# Minibinder mutations at the cysteine loop of an ArsC family protein

A cysteine in a loop, just ahead of a helix, marked the binding site on this target, an ArsC family protein from Alphaproteobacteria. Around it lay a surface rich in lysine and arginine.

Target sequence: MSLTVYGLKNCETCRKAMTALSEGGRNPAFVDIRAEPSVAGLIPGWIRAVGEAKIVNRASMTWRKLSDEDKARADDAGKLAGLLDEHRTLIKRPVIVTGSTVHVGWTKAVQAELGV

Starting minibinder, 93 residues: QFQMYKLGGPLTEEDRELYRELKDAAREAYEAIPRSDPKLIRKLERLAEKVVRAAAKRGKSRKQGEEIFEEIADNLISMFADEEEDREAELRQ

Predicted starting complex, target first:
């Protein structure tokens, strides 16, 4: 079963996840969410899997710099995927996909679920 | 940890001090309600300029330095968010 970590190259948490998953024998692939165009098509599925509350990093500097108009888009189900595609650093990192399961972040709960 | 700075090369003591300041500011930003706080915003702007200057010493453009600041800040904020979730889970045990 393939396992993919979506994140940023300079994200320390993403690096910790990659290292732990590799050492745990999971053979993770890494995808840079700023660089990979196909991420645009994946975002709606991520939203459905984990929900707006988990996937949008409202504490981020990216969020704080958004206009009020753009912030309001996060509460509109029809506009959320577009907002995240336009500002991919709003997506909480890492997003870890294995089969049809989506995990967000690198908490102890996520680590336990992934066996690391 | 030092790899998150993306400044390139060995880190100077000034770079290590800058990282400590960035961590303190990121913790403050995470703990604040996402809204404007003029003192915090000015502090973050000063730190952004310090990162831009450190990057410029290594031949990077202002835009590259600004991107480095944003990535470090957002990564630190995300780290504190995960730590808080872990802490809340521990307290419920």
């Amino acid at each position: 079963m393939s396992l993919t970590v979506y994140g940023l190259k300079n994200c320390e948490t993403c690096r910790k996840a990659m290292t732990a998953l590799s050492e745990g024998g999971r053979n993770p692939a890494f995808v840079d969410i700023r660089a990979e165009p196909s991420v645009a098509g994946l975002i709606p599925g991520w939203i459905r899997a984990v929900g707006e509350a988990k996937i949008v990093n409202r504490a981020s500097m990216t969020w704080r710099k958004l206009s009020d108009e753009d912030k309001a888009r996060a509460d509109d189900a029809g506009k959320l995927a577009g907002l995240l595609d336009e500002h991919r650093t709003l997506i909480k990192r890492p997003v870890i996909v294995t089969g049809s399961t989506v995990h967000v972040g690198w908490t102890k709960a996520v680590q336990a679920e992934l066996g690391v | 940890q030092f790899q998150m700075y993306k400044l390139g090369g060995p880190l100077t003591e000034e770079d290590r001090e800058l990282y400590r300041e960035l961590k303190d500011a990121a913790r403050e930003a995470y703990e604040a309600i996402p809204r404007s706080d003029p003192k915090l915003i000015r502090k973050l702007e000063r730190l952004a300029e310090k990162v831009v200057r450190a990057a410029a010493k290594r031949g990077k453009s202002r835009k590259q330095g600004e991107e480095i600041f944003e990535e470090i800040a957002d990564n630190l904020i995300s780290m504190f968010a995960d730590e808080e979730e872990d802490r809340e889970a521990e307290l419920r045990q």

All structures and changes in binding described here came from computation, not measurement.

The binder's fourth helix supplied most of the starting interface, reaching target residues N10 and C11, the stretch from N57 to K65, the K92–R93 loop and W106 to K108. Each trial was made on the baseline, the best design up to that point, and compared with it.

## Trial 1: A32Y

Predicted binding by the A32Y variant resembled that of the baseline. Neither alanine nor tyrosine at this helix 2 position kept in contact with the target, so the ring apparently added little. A32 stayed.

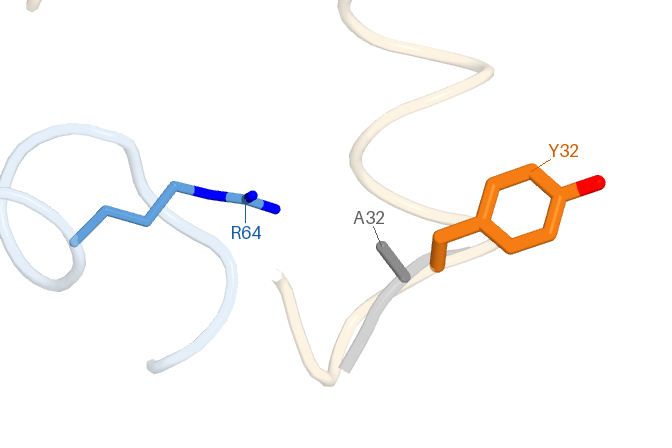
A32Y with target R64, showing the old side chain in gray, the new one in orange and the target in blue. In every panel, a dashed line is a polar contact in that particular model; the discussion ignores those that don't recur across predictions.

## Trial 2: N75I

Between N75I and the baseline, the predicted binding advantage went to the baseline. In helix 4, N75 had rested against target C11 and hydrogen-bonded to R93 and the N10 backbone. Isoleucine's side chain cannot make such bonds, a likely cause, although the variant could not be placed reliably. N75 was kept.

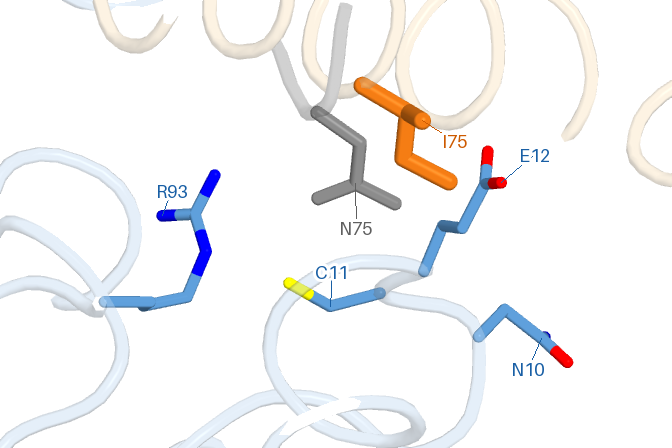
N75I with target N10, C11, E12 and R93.

## Trial 3: D74Y

The D74Y variant's computed affinity for the target decreased. D74, in helix 4, had lain against target S60 and hydrogen-bonded to T62 and the M61 backbone. A short carboxylate suits the start of a helix, as here, where backbone amides lack partners. Tyrosine probably could not fill that role, but its bound structure was uncertain. D74 remained.

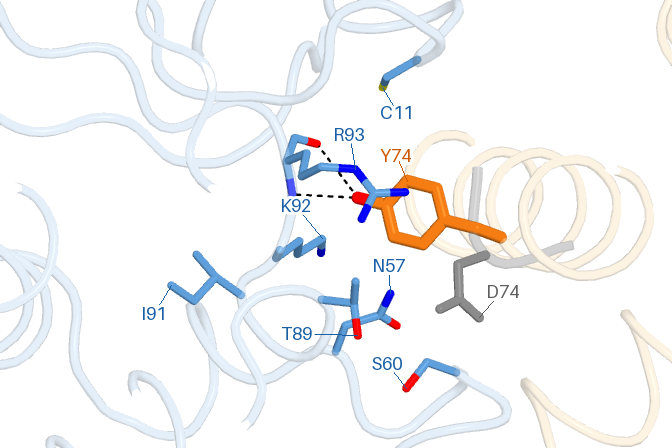
D74Y with target residues including N57, S60 and R93.

## Trial 4: Q3F

Set against the baseline, the Q3F variant was indistinguishable in modelled binding. Q3, in helix 1, had only grazed target N10, and phenylalanine found no lasting partner. Binder A73 gained contact with target M61, and binder N75 bonded to the target's E12 backbone, without evident benefit. The baseline stood.

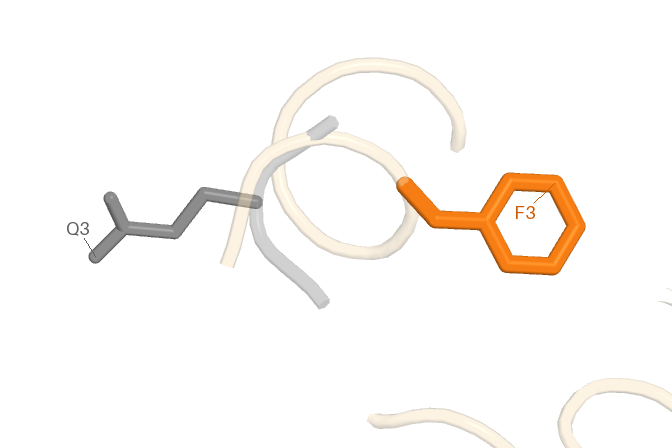
Q3F, with the old binder laid onto the new pose and no target residue near enough to draw.

## Trial 5: S78N

With S78N introduced, the binder's predicted affinity rose. Serine at this helix 4 position had hydrogen-bonded to target N57. Asparagine instead lay against target K92 and R93 and bonded to the R93 backbone, while binder D74 added bonds to target R93 and the T62 backbone. The longer amide plausibly seated the helix better against this loop. S78N joined the baseline.

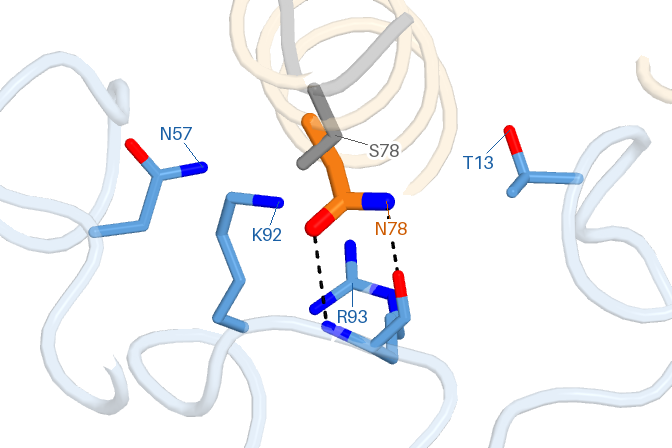
S78N with target T13, N57, K92 and R93.

## Trial 6: I33G

The I33G variant was expected to bind more avidly than the baseline. I33, in the loop after helix 2, had made no stable contact, whereas glycine hydrogen-bonded through its own backbone to target R64. Glycine's flexibility may have let the loop turn toward the arginine. I33G was carried forward.

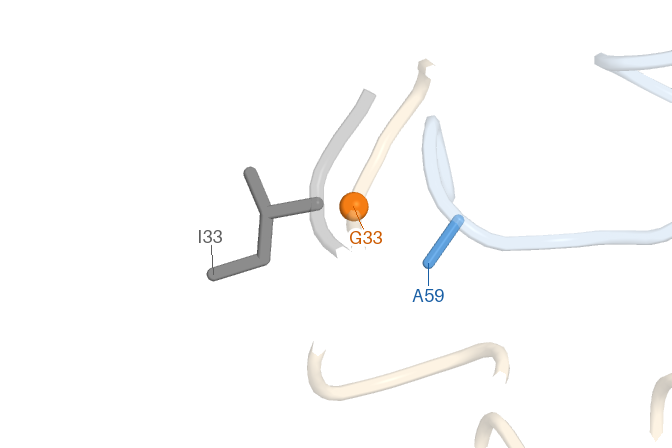
I33G with target A59.

## Trial 7: D82S

Predicted binding by the D82S variant trailed that of the baseline. In helix 4, D82 had formed a salt bridge with target K92, touched G105 and T107, and bonded to the W106 backbone. Serine, shorter and uncharged, only brushed this patch, and losing those contacts with nothing in return was the probable cost. The mutation was dropped.

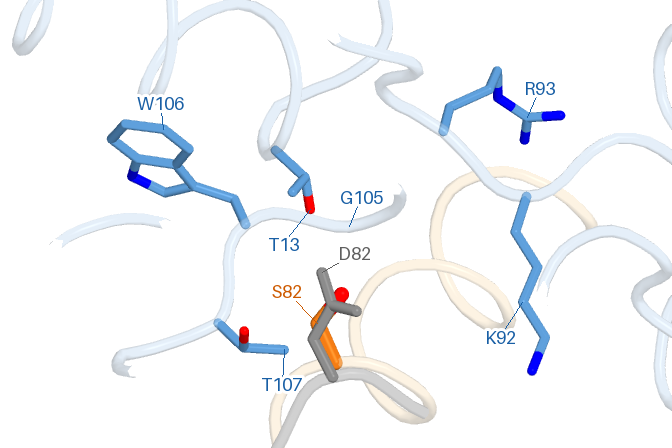
D82S with target residues including K92, G105, W106 and T107.

## Trial 8: N75F

In modelled binding, N75F against the baseline gave a large advantage to the baseline. The variant had no trustworthy bound structure. Like isoleucine, phenylalanine removed the amide linking target N10 and R93, which suggested that this spot beside target C11 needed hydrogen bonding more than nonpolar bulk. N75 stayed.

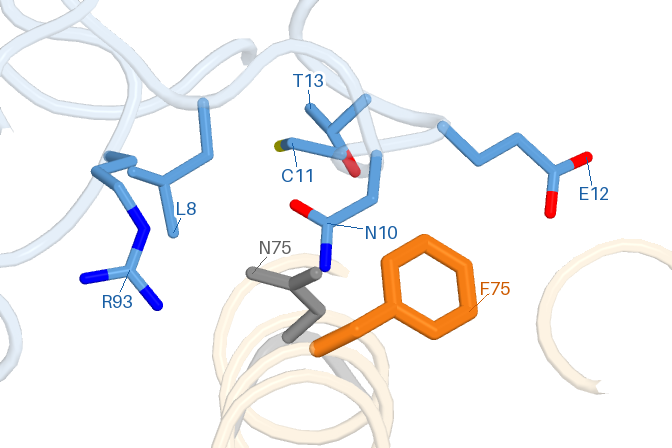
N75F with target residues including N10, C11 and R93.

## Trial 9: D86H

The D86H variant's predicted affinity decreased sharply. D86, in helix 4, had contacted target T107 and K108 and bonded to the K108 backbone; histidine merely leaned on K108. Salt bridges from binder D82 to target K92 and binder E85 to target K54 also disappeared. Aspartate probably suited this positively charged start of a target helix and steadied neighboring contacts. It was retained.

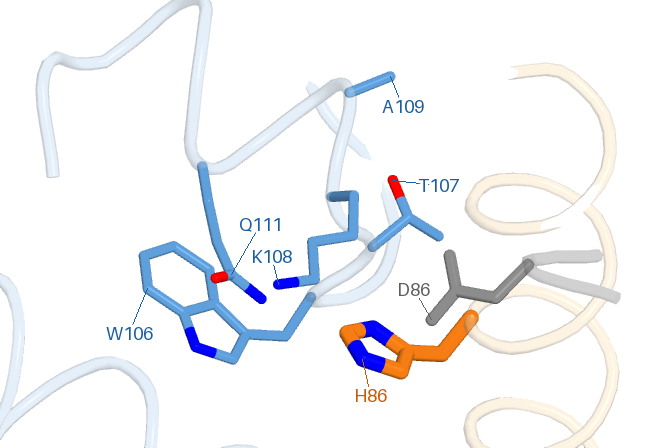
D86H with target residues including T107, K108 and A109.

## Trial 10: Y30N

Compared with the baseline, the Y30N variant proved superior in computed binding. The helix 2 tyrosine had rested on target A59, which asparagine scarcely reached. Binder D82 gained contact with target W106 but lost its salt bridge to K92. These contacts did not explain the improvement. Y30N entered the baseline.

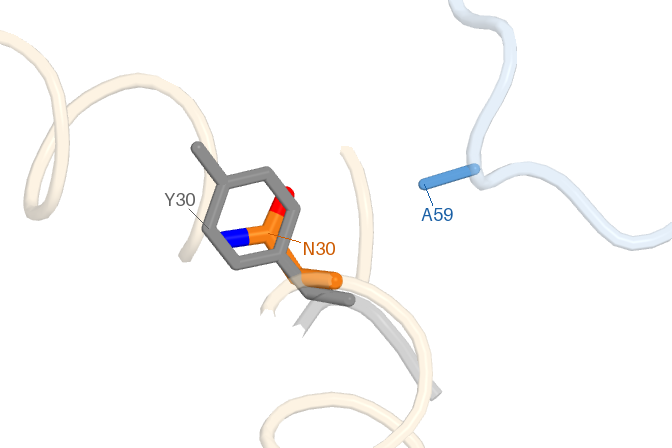
Y30N with target A59.

## Trial 11: Q3K

With Q3K in place, modelled affinity fell. In this baseline, binder Q3 lay against target N10 and bonded to it through its own backbone. Lysine kept neither contact, although binder K6 now touched N10. Since neutral phenylalanine had been tolerated on an earlier baseline, added positive charge near a basic target may have mattered. Q3 was kept.

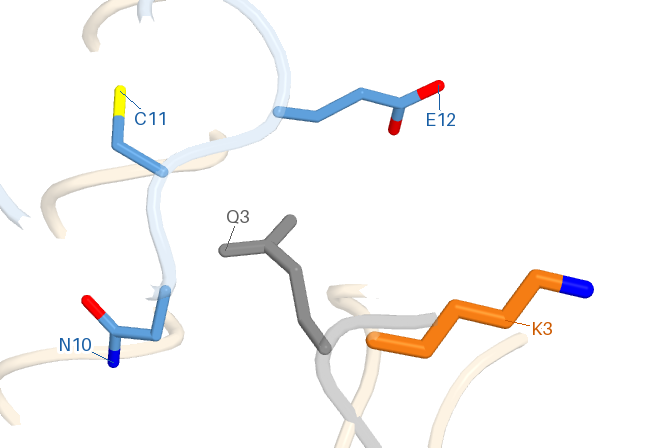
Q3K with target N10, C11 and E12.

## Trial 12: L44V

The L44V variant was predicted to bind less avidly than the baseline. Both side chains reached target M61 from helix 3, but with valine, binder F69 lost its own contact with that methionine. The shorter residue probably loosened this hydrophobic cluster, and a restored salt bridge from binder D82 to target K92 did not compensate. L44 stayed.

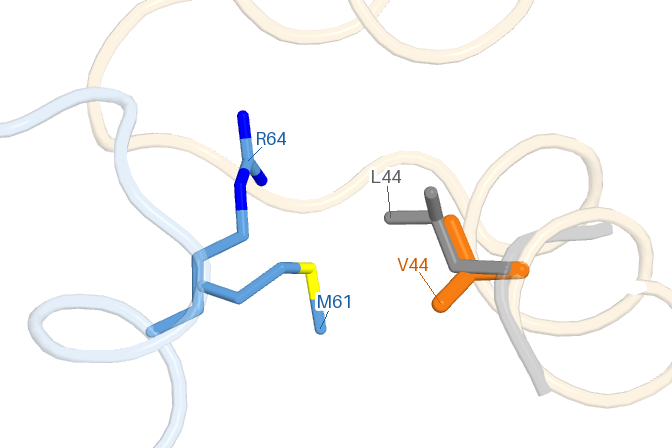
L44V with target M61 and R64.

## Trial 13: D74Y

Computed binding by the D74Y variant trailed far behind that of the updated baseline. Binder D74 by now bonded to the backbones of target M61 and T62, as well as the T62 and R93 side chains. Disrupting this richer network may have cost more than before, though the variant's placement was again unreliable. The baseline was unchanged.

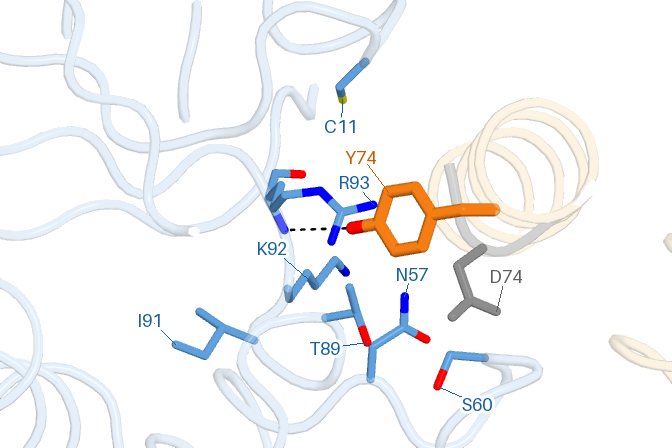
D74Y with target residues including S60, T89 and R93.

## Trial 14: F2Y and N78Q

Between the F2Y and N78Q pair and the baseline, predicted binding favored the baseline. In helix 1, tyrosine added hydrogen bonds to target R15 and, through its backbone, E12, but lost phenylalanine's contact with C11. Binder Q78 touched target K92 and gave up the R93 backbone bond. Bonds from binder D74 to target R93 and binder N75 to target N10 also vanished. Glutamine may have been too long, but neither mutation was tested alone. Both were dropped.

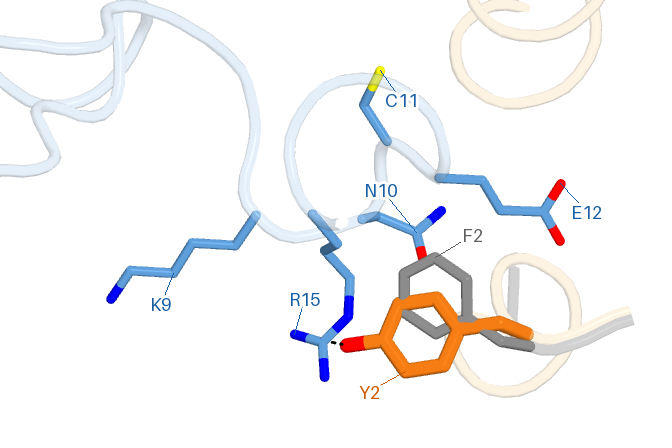
F2Y with target K9, N10, C11, E12 and R15.

## Trial 15: E70V and D82G

The predicted affinity of the variant carrying E70V and D82G increased. Both lay in helix 4. Valine kept glutamate's contact with target K65 without the salt bridge, while glycine gave up aspartate's hold on target G105 to T107 and only skimmed T107. Binder K6 gained contact with target N10. The contacts offered no clear explanation, and neither mutation could be credited alone. Both were carried forward.

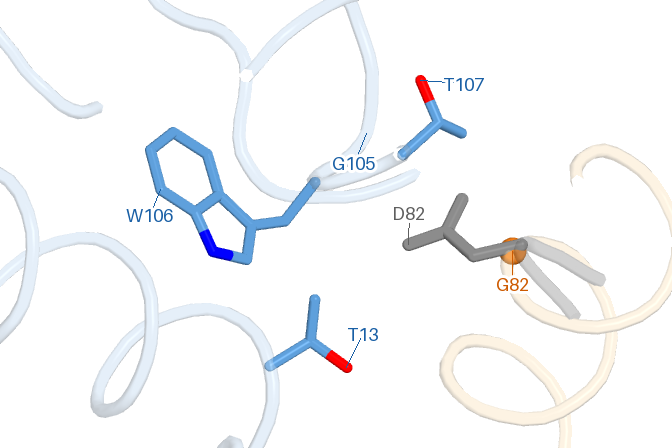
D82G with target T13, G105, W106 and T107.

## Trial 16: P34E and E85Q

Set beside the baseline, the variant with P34E and E85Q was indistinguishable in predicted binding. Glutamate in the binder's loop formed a salt bridge with target R58, which proline had hardly reached. In helix 4, Q85 stayed against target T107 but lost the salt bridge to K54. Gain and loss may have cancelled, and neither mutation was kept.

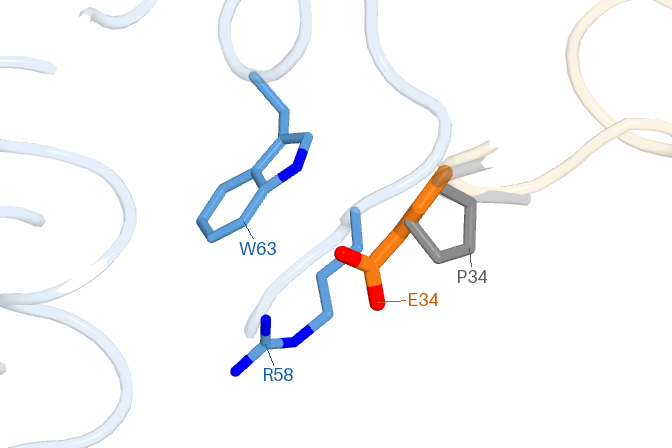
P34E with target R58 and W63.

## Trial 17: D74Y

With D74Y introduced into this baseline, computed affinity fell steeply. Again no dependable bound structure emerged. The intervening mutations had apparently not eased the binder's reliance on aspartate's bonds to target M61 and T62, and D74 remained.

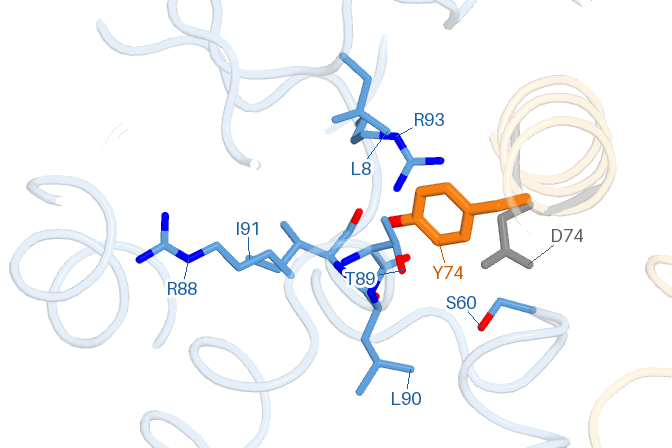
D74Y laid onto the earlier design's pose, with target residues including S60, T89 and R93.

## Trial 18: D74L

The D74L variant was expected to bind far less avidly than the baseline. It too could not be positioned with confidence. Leucine is much closer to aspartate in size than tyrosine is, so the shared problem was probably the missing carboxylate at target M61 and T62, more than bulk alone. D74 was kept.

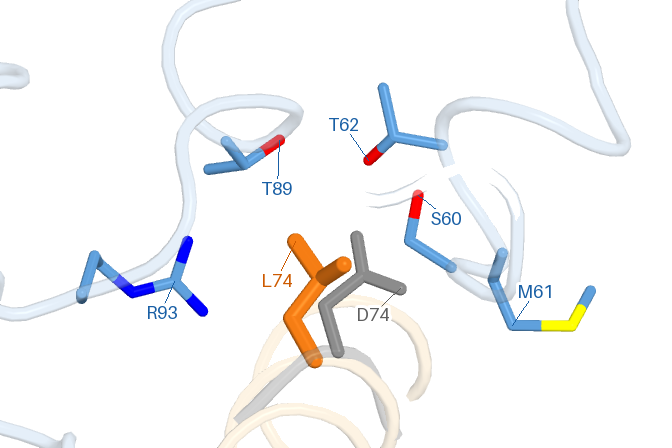
D74L laid onto the earlier design's pose, with target S60, M61, T62, T89 and R93.

## Trial 19: N78E

Predicted binding by the N78E variant lagged far behind that of the baseline. Glutamate bonded to target N57 and touched K92, but lost asparagine's bond to the R93 backbone, and binder D74 lost its bond to R93 too. The serine and glutamine designs had lacked the same bonds, suggesting that precise geometry mattered more here than complementary charge. N78 stayed.

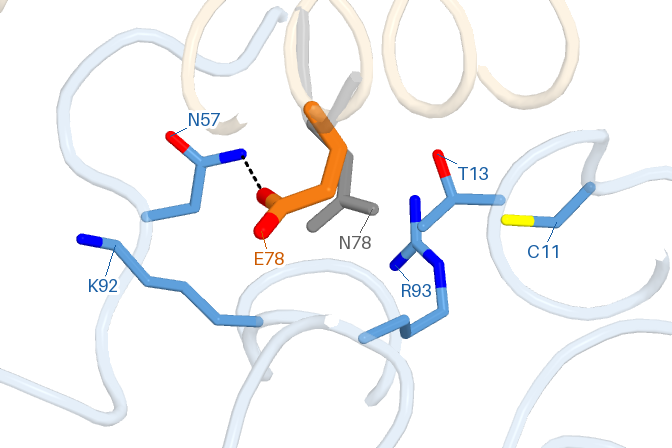
N78E with target C11, T13, N57, K92 and R93.

## The design with Y30N, I33G, E70V, S78N and D82G

The best design overall came from trial 15. It was predicted to bind far better than the start, and its interface was modelled with confidence.

Final sequence: QFQMYKLGGPLTEEDRELYRELKDAAREANEAGPRSDPKLIRKLERLAEKVVRAAAKRGKSRKQGEEIFVEIADNLINMFAGEEEDREAELRQ

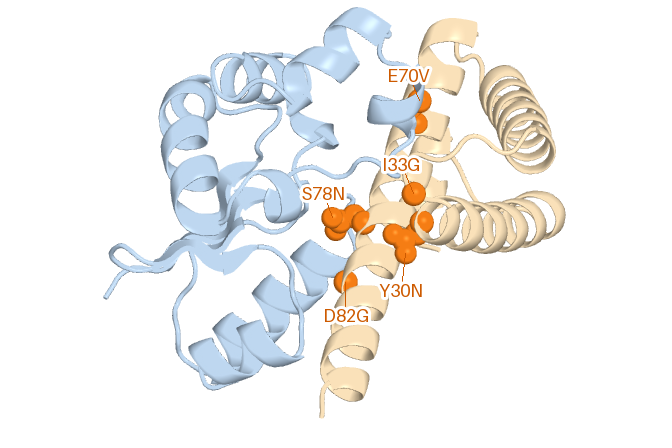
The final complex, with the target pale blue, the binder pale orange and side chains that differ from the start as orange spheres.

## What the predictions favored

The predictions favored short polar side chains on binder helix 4 that bonded to the target's backbone: D74 at target M61 and T62, N75 at target N10, N78 at target R93, and D86 at target K108. They disfavored aromatic or aliphatic residues at 74 and 75, serine or glutamate at 78, and histidine at 86.

Around that core, they favored binder L44 against target M61, glycine at 33 near target R64, and asparagine over tyrosine at 30. Binder V70 and G82 were supported only as a pair, while serine at 82, valine at 44 and lysine at 3 were unfavorable. Despite the target's basic surface, salt bridges were a poor guide to predicted affinity, and the favored designs kept the core's hydrogen bonds to the target backbone intact.